Engineer: The target is the ribosomal processing cysteine protease Prp, from Clostridia.

Target sequence: MIWVTVVRTKDNQIRSFQVSGHAEYAESGQDIVCSAVSALTITTINALSMYTSQVFETDADEESGCITVNFTEPLNHDGELLVNSMILGLRTIENEYNDEYIHVDFREV

Starting antibody Fv: VH: QVQLVQSGAEVKKPGASVKVSCKAFGYIFTDYYIHWVRQAPGQGLEWVGWINPFLGGTKYAQKFQGRVTMTRDTSISTAYMELSRLRSDDTAVYYCAREFISNHTLSLDVWGQGTMVTVSS VL: DIQMTQSPSSVSASVGDRVTIACRASQDISNSLNWYQQRPGKAPQLLIYAADNLESGVPSRFSGSGSGTDFTLTINSLQPEDFATYYCQQSYRTPWTFGGGTKLEIK

Structure prediction before any mutation:
């Protein structure tokens, strides 16, 4: 099961997101979802770094397979577009697979 | 305040359909799944299914497959459950409930007040 | 489907007593076990999620334990408002299934 947590303010300002993956090979379809989630997540992080001036910190735990991104400054226009595009993709995968392999959770701070 | 408010009680004849509404308050409606759970008089709780309000994906318990349809209207933060070809053993209180994720587990943290549906000849 | 078996089906107890309710799953559900309280004429309310986590606002006299297939709800020092029906529920796999309920009655 892949868990995605998006932390945001009451004003819908995204403060962080976390993606934790399950690395076990158990069920049909899980490898495809894991690959799609990884591609979306990694591409978004790389695009933030390479194509925008957005300031953020990344923490990766290889043991748990957990990636956390913290926006130490508020999302600028380009950062917001990229992060919202990633979230749209993740929620689309969640909908297409009937919540069987991924859950997207929103938390307010 | 996070709250789910359901439509009022319904009396139906066998073979009819019923549509129950569930309006959400105090949170972003599209962020959380809505589940439907029913309880026949004097009986336990039975899961009917869920809807993801974001893009409208659904999942139903097999016994309701083909008779239940769950929809939503995101413009008014409202979920619906329609049950067709009613029979007397569909008499129950129908609850909507919000899915909550914590500690990588799922639960139902907020419940509507329930809607009594009575099916009688 | 995962079957949830609750015992006992009813308990008669006095204010101040300690009550234990058991719930057994037909297969391993890890810690994906929730407990709900339902007072007469009211909707169910979440008490405990993930086997042993108290929902916000739930008194500390409630506790949950267990993992895998065997789970327990314990109520220490019963209060008058605790006389209700209690349901366990697994959220490990759809369809979500509930135990048959345990009715806690005043002695």
């Amino acid at each position: 099961m892949i868990w995605v947590t998006v932390v945001r303010t009451k004003d819908n300002q995204i403060r962080s997101f976390q993606v934790s993956g399950h690395a076990e090979y158990a069920e049909s379809g899980q490898d495809i979802v894991c690959s799609a989630v990884s591609a979306l997540t990694i591409t978004t992080i790389n695009a933030l770094s390479m194509y925008t001036s957005q300031v953020f910190e990344t923490d990766a735990d290889e043991e748990s397979g957990c990636i956390t991104v913290n926006f130490t400054e508020p999302l600028n226009h380009d950062g917001e577009l990229l992060v919202n595009s990633m979230i749209l993709g993740l929620r689309t995968i969640e909908n297409e697979y009937n919540d069987e392999y991924i859950h997207v959770d929103f938390r307010e701070v | 305040q996070v709250q789910l408010v359901q439509s009022g009680a319904e009396v139906k004849k066998p073979g009819a359909s019923v549509k129950v509404s569930c309006k959400a308050f105090g949170y972003i409606f599209t962020d959380y799944y809505i589940h439907w759970v029913r309880q026949a008089p004097g009986q336990g709780l039975e899961w009917v299914g869920w809807i993801n309000p974001f893009l409208g994906g659904t999942k139903y318990a097999q016994k309701f497959q083909g008779r239940v349809t769950m929809t939503r209207d995101t413009s008014i933060s409202t979920a619906y459950m329609e049950l067709s070809r009613l029979r007397s053993d569909d008499t129950a209180v129908y609850y909507c409930a919000r899915e909550f994720i914590s500690n990588h587990t799922l639960s139902l943290d907020v419940w509507g007040q329930g809607t009594m549906v009575t099916v009688s000849s | 489907d995962i079957q949830m078996t609750q015992s006992p089906s009813s308990v008669s107890a006095s204010v101040g007593d300690r009550v234990t309710i058991a719930c057994r799953a037909s297969q391993d559900i890890s810690n994906s076990l929730n407990w709900y309280q339902q007072r007469p004429g009211k909707a169910p309310q979440l008490l405990i999620y993930a086997a042993d986590n108290l929902e916000s606002g739930v008194p500390s006299r409630f506790s949950g334990s267990g993992s895998g297939t065997d789970f327990t709800l314990t109520i220490n020092s019963l209060q008058p408002e605790d006389f209700a029906t209690y349901y366990c529920q697994q959220s490990y796999r759809t369809p979500w299934t509930f135990g048959g309920g345990t009715k806690l009655e005043i002695k």

Analyst: The structures and binding effects discussed here are all computed predictions, not laboratory measurements.

Engineer: Numbering each chain sequentially, with HC for the binder's heavy chain and LC for its light chain, is predicted binding better after HC F54E/L55H, or not?

Analyst: It's far worse. In the parent sequence's CDR-H2, HC Phe54 rests against Leu88 and Arg91 on a target helix, and HC Leu55 against Thr92 and Asn95. The mutant has no reliable pose. Making both residues polar may spoil that packing, but their effects can't be separated here.

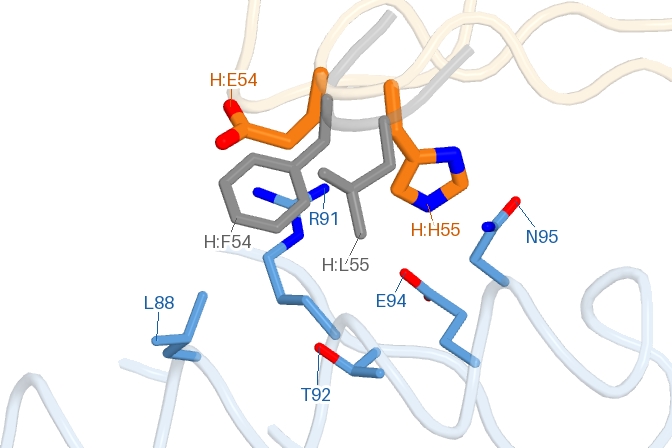
HC F54E/L55H, with old side chains gray, new ones orange, and target residues, including Leu88, Arg91, Thr92 and Asn95, blue. These views use one predicted model apiece and draw its polar contacts as dashes; the text counts only contacts that most of the models share.

Engineer: Is HC G57S predicted to be a gain-of-affinity mutation?

Analyst: No, predicted affinity falls sharply. HC Gly57 in CDR-H2 hydrogen-bonds to target Asn95 through its backbone. Serine keeps that bond and adds others to target Asn95 and Asp99, so the contacts don't explain the loss. Perhaps the loop needs a backbone shape that glycine adopts more easily.

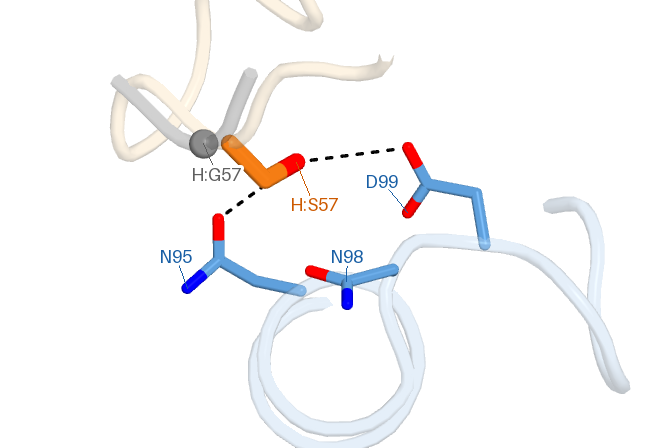
HC G57S with target Asn95, Asn98 and Asp99.

Engineer: I'm deciding whether to order HC F54V/L106I. Is it predicted to bind better or worse than the parent sequence?

Analyst: Worse; predicted binding drops steeply. Valine shortens HC Phe54's reach toward the helix, while isoleucine reshapes HC Leu106, which lies against target Trp3 and His103 from CDR-H3. Either could disturb the fit, but the new contacts are uncertain.

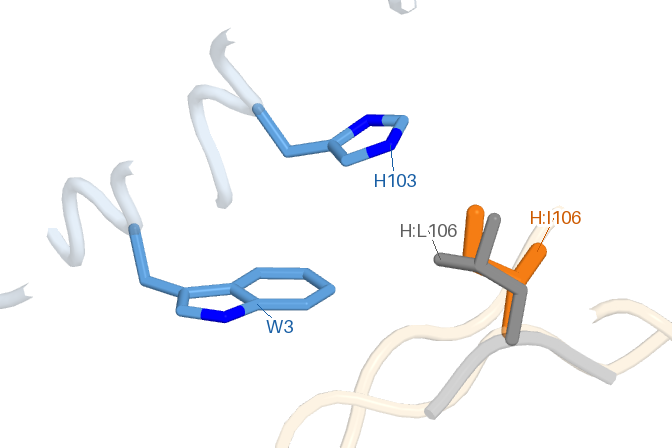
HC L106I with target Trp3 and His103.

Engineer: I'm curious whether LC R93T leaves the target bound more firmly in the predictions.

Analyst: No, about as firmly, by prediction. Neither arginine nor threonine at this CDR-L3 position makes a lasting target contact, which probably explains the indifference. The parent sequence stays.

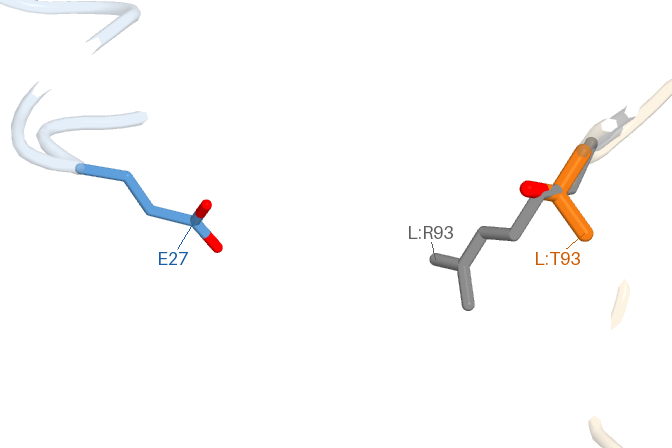
LC R93T with target Glu27.

Engineer: Is HC W50E/G57S expected to increase affinity?

Analyst: No; a large decrease is expected. HC Trp50 in CDR-H2 lies against target loop residues Asn98 and Asp99. Neither new residue engages the target steadily, and HC Tyr33 and Leu106 lose their packing with target Glu94 and Trp3, respectively. Glutamate seems ill suited to this acidic region, but G57S is very damaging alone, so W50E's share is unclear.

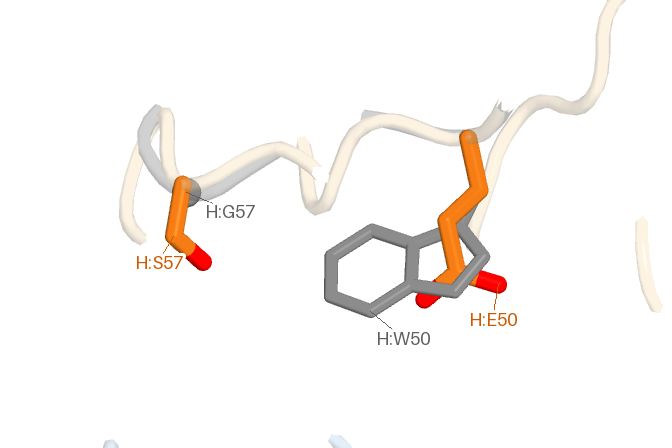
HC W50E/G57S, with the old binder laid onto the new pose.

Engineer: Would you expect HC F54L/G57S to loosen the binder's hold?

Analyst: Yes, the predicted hold loosens greatly. The parent residues meet target Leu88, Arg91 and Asn95, whereas this design can't be placed with confidence. The serine could account for the drop, so it says little about leucine at HC 54.

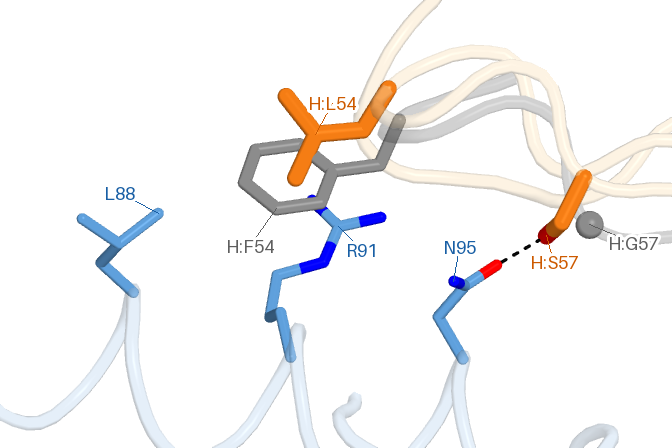
HC F54L/G57S with target Leu88, Arg91 and Asn95.

Engineer: Is modelled binding better after HC L106Q, or not?

Analyst: It's much worse. HC Leu106 covers the rings of Trp3 and His103 on the target's strands. Glutamine's polar amide is probably a poor substitute for that hydrophobic surface, though there is no dependable pose to confirm it.

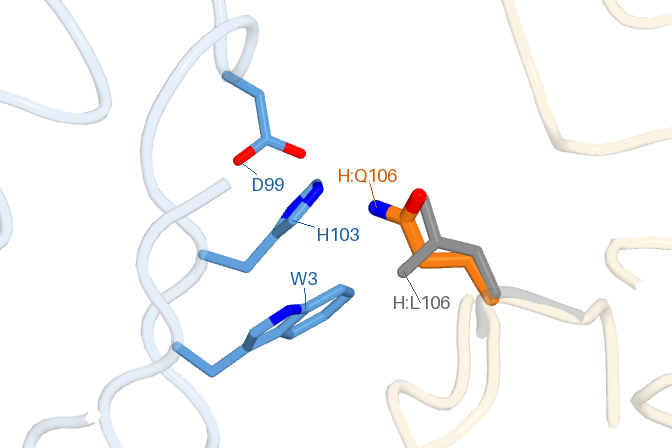
HC L106Q laid onto the parent's pose, with target Trp3, Asp99 and His103.

Engineer: Is HC G57N computed to be a gain-of-affinity mutation?

Analyst: No, it greatly reduces computed affinity. The pose is too uncertain to tell whether the backbone bond to target Asn95 survives. With serine and asparagine both faring badly, the position appears to favor glycine's flexibility or small size.

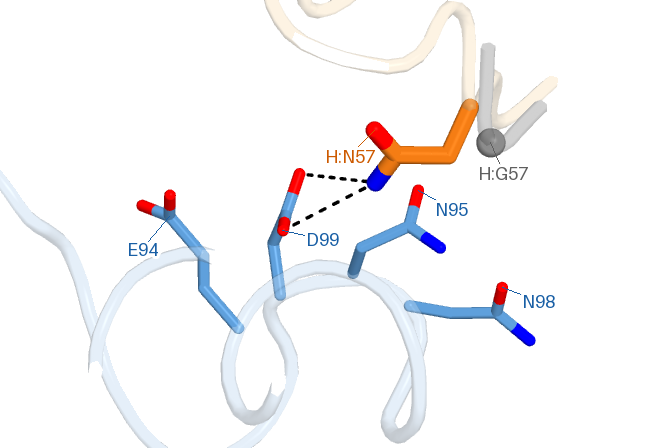
HC G57N with target Glu94, Asn95, Asn98 and Asp99.

Engineer: If I order HC W50L/H104V, should I expect better or worse binding than the parent sequence gives?

Analyst: Expect far worse. The pose shifts, and HC Leu50 fails to keep tryptophan's contact with target Asn98 and Asp99. In CDR-H3, HC Val104 still meets target Trp3, as histidine does. That points toward the missing tryptophan ring, although neither mutation is isolated.

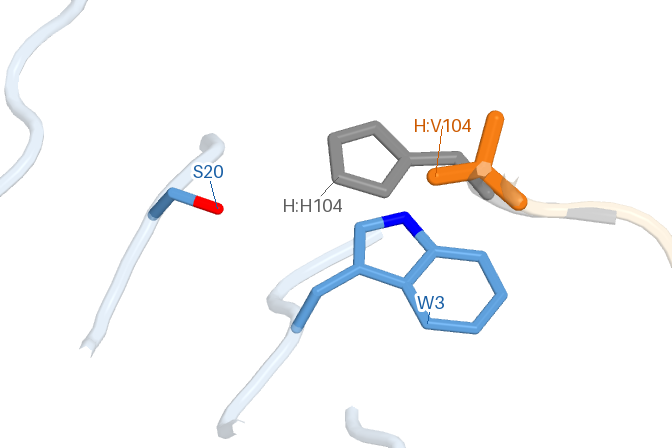
HC H104V with target Trp3 and Ser20.

Engineer: Does HC D31I leave the target bound more firmly in the model?

Analyst: No, far less firmly, as modelled. HC Asp31 in CDR-H1 forms salt bridges with target Arg8 and Arg91 and touches Phe106. Isoleucine's placement is unresolved, but it cannot pair with arginine, so the lost charge is a likely cause.

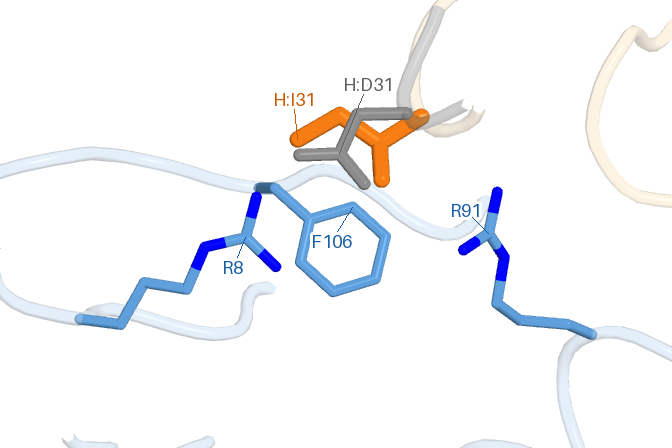
HC D31I laid onto the parent's pose, with target Arg8, Arg91 and Phe106.

Engineer: Is HC N52M expected to increase affinity?

Analyst: No; little change is expected. HC Asn52 in CDR-H2 only grazes target Arg91, Glu94 and Asn95. Methionine settles against them, but HC Asp31 loses its salt bridge to Arg91. The gain and loss may cancel, and the starting design remains the parent sequence.

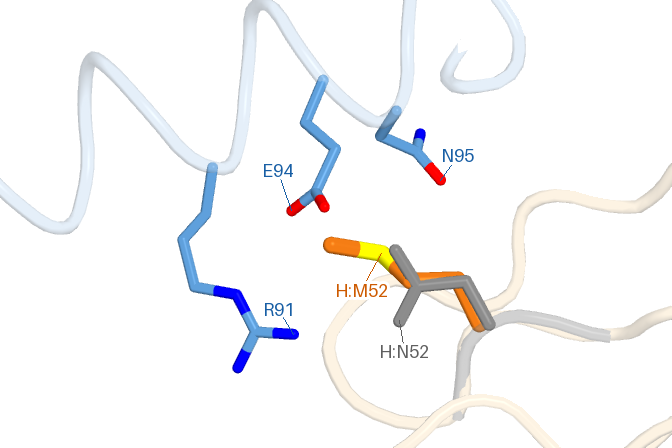
HC N52M with target Arg91, Glu94 and Asn95.

Engineer: Would you expect HC Y32K/N52D to loosen the hold?

Analyst: No, the predicted hold tightens, and this becomes the parent sequence. HC Lys32 in CDR-H1 keeps tyrosine's hydrogen bond to the backbone of target Phe106 and adds a salt bridge to Asp105. HC Asp52 pairs with target Arg91 and hydrogen-bonds to Asn95, though it sits near the like-charged Glu94. Target Arg91 also gains packing from HC Leu55 and loses its bridge to HC Asp31. The new charge pairs plausibly drive the gain, but neither mutation can take the credit alone.

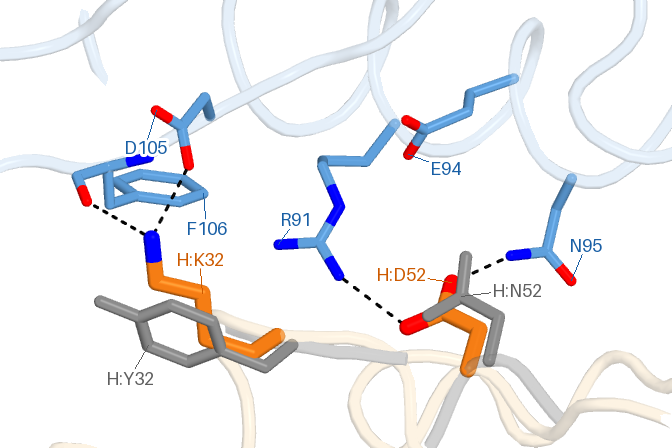
HC Y32K/N52D with target Arg91, Glu94, Asn95, Asp105 and Phe106.

Engineer: Is predicted binding better after HC I101H, or not?

Analyst: It's far worse. HC Ile101 in CDR-H3 nestles against target Trp3, His103 and Asp105. Histidine retains Trp3 and Asp105, even hydrogen-bonding to the latter, but loses His103. A close hydrophobic fit seems worth more here than an added polar bond.

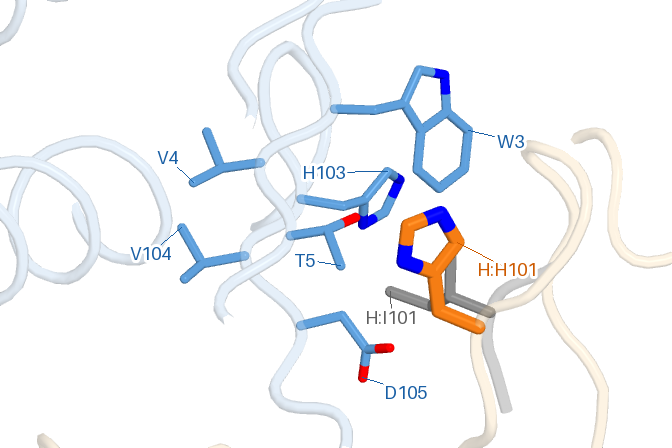
HC I101H with target Trp3, His103, Asp105 and their neighbors.

Engineer: Is HC F54E, by itself, a predicted gain-of-affinity mutation?

Analyst: No, predicted affinity is about unchanged, so phenylalanine stays. Glutamate gives up target Leu88 but still lies along Arg91, and HC Tyr33 gains a hydrogen bond to target Asn95. That bond and a negative charge near arginine may compensate, although no salt bridge appears. This casts suspicion on L55H in the earlier pair, but the parent sequence differs now.

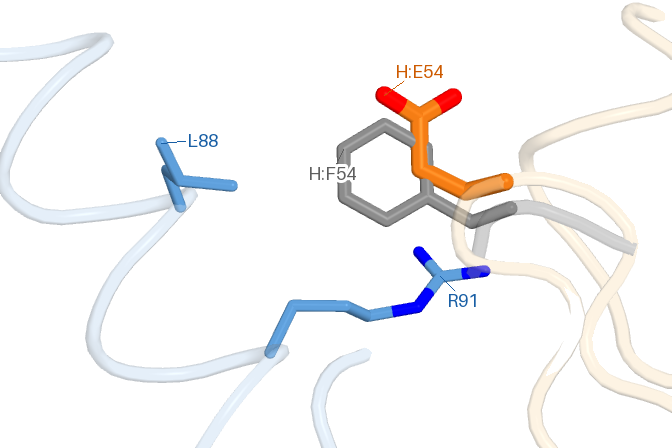
HC F54E with target Leu88 and Arg91.

Engineer: I'm considering ordering HC F54V alone. Is it modelled to bind better or worse than the parent sequence?

Analyst: Worse; modelled binding drops a long way. Like glutamate, valine keeps target Arg91 and loses Leu88, but it offers no charge in return, which may explain the difference. Being hydrophobic is apparently not enough.

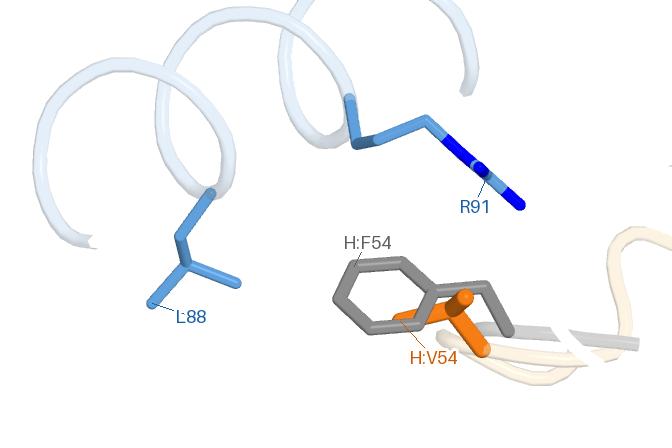
HC F54V with target Leu88 and Arg91.

Engineer: I'm curious whether HC D52E is predicted to hold the target more firmly than the parent sequence does.

Analyst: Yes, more firmly by prediction, and the mutation is carried forward. Glutamate preserves the salt bridge to target Arg91 and the hydrogen bond and packing with Asn95, while the close approach to Glu94 disappears. Its extra methylene probably lets the carboxylate reach its partner with less repulsion.

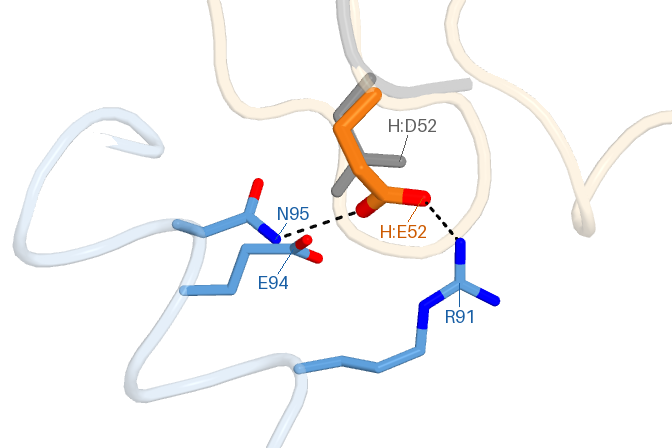
HC D52E with target Arg91, Glu94 and Asn95.

Engineer: Is HC T30F expected to increase affinity?

Analyst: No; a decrease is expected. HC Thr30 in CDR-H1 hydrogen-bonds to target Arg91 through its backbone, and phenylalanine does the same. The ring gains no partner, and the contacts leave the decline unexplained.

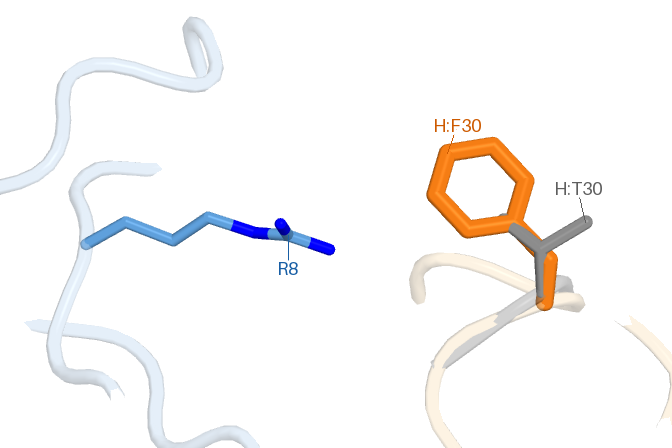
HC T30F with target Arg8.

Engineer: Would you expect HC E99R to loosen the hold?

Analyst: No, it tightens the predicted hold, and the mutation is kept. HC Glu99 in CDR-H3 sits close to target Asp99, acid beside acid. Arginine instead forms salt bridges with target Glu94 and Asp99, apparently turning repulsion into attraction.

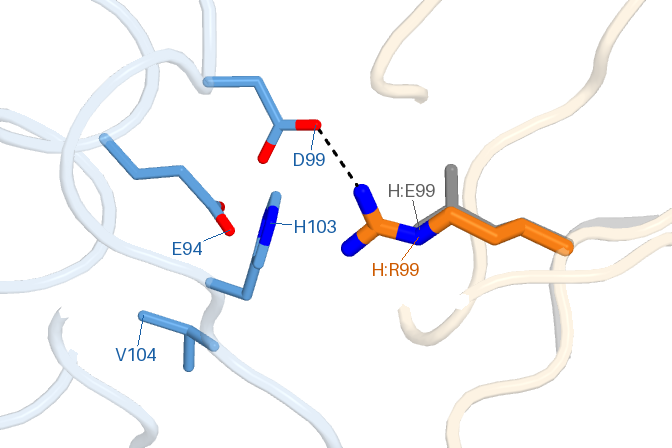
HC E99R with target Glu94, Asp99, His103 and Val104.

Engineer: Which design is best overall?

Analyst: The one carrying HC Y32K/N52E/E99R, which is predicted to bind far better than the start.

Its sequence: VH: QVQLVQSGAEVKKPGASVKVSCKAFGYIFTDKYIHWVRQAPGQGLEWVGWIEPFLGGTKYAQKFQGRVTMTRDTSISTAYMELSRLRSDDTAVYYCARRFISNHTLSLDVWGQGTMVTVSS VL: DIQMTQSPSSVSASVGDRVTIACRASQDISNSLNWYQQRPGKAPQLLIYAADNLESGVPSRFSGSGSGTDFTLTINSLQPEDFATYYCQQSYRTPWTFGGGTKLEIK

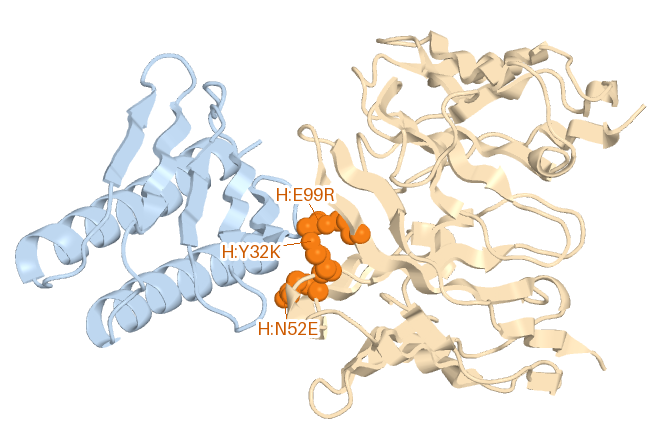
The whole final complex, with the target pale blue, the binder pale orange, and the HC Y32K/N52E/E99R side chains as orange spheres.

Engineer: What does this target want from a binder?

Analyst: The predictions favor a heavy-chain interface with charges matched locally. That means acids at HC 31 and 52 for target Arg8 and Arg91, with glutamate preferred over aspartate at 52, and arginine at HC 99 for target Glu94 and Asp99. HC Lys32 and Lys59 pair with target Asp105 and Glu100, though their individual worth is untested.

They also favor preserving the packing: aromatic HC Tyr33 and Trp50 around target Glu94, Asn98 and Asp99, HC Phe54 and Leu55 along the helix, and aliphatic HC Ile101 and Leu106 over target Trp3 and His103, with HC His104 alongside. HC 54 tolerates glutamate in the Y32K/N52D background, while HC 57 is best left as glycine.

They argue against valine at HC 54, phenylalanine at HC 30, removing the acid at HC 31, and polar replacements at HC 101 or 106, even one that adds a hydrogen bond.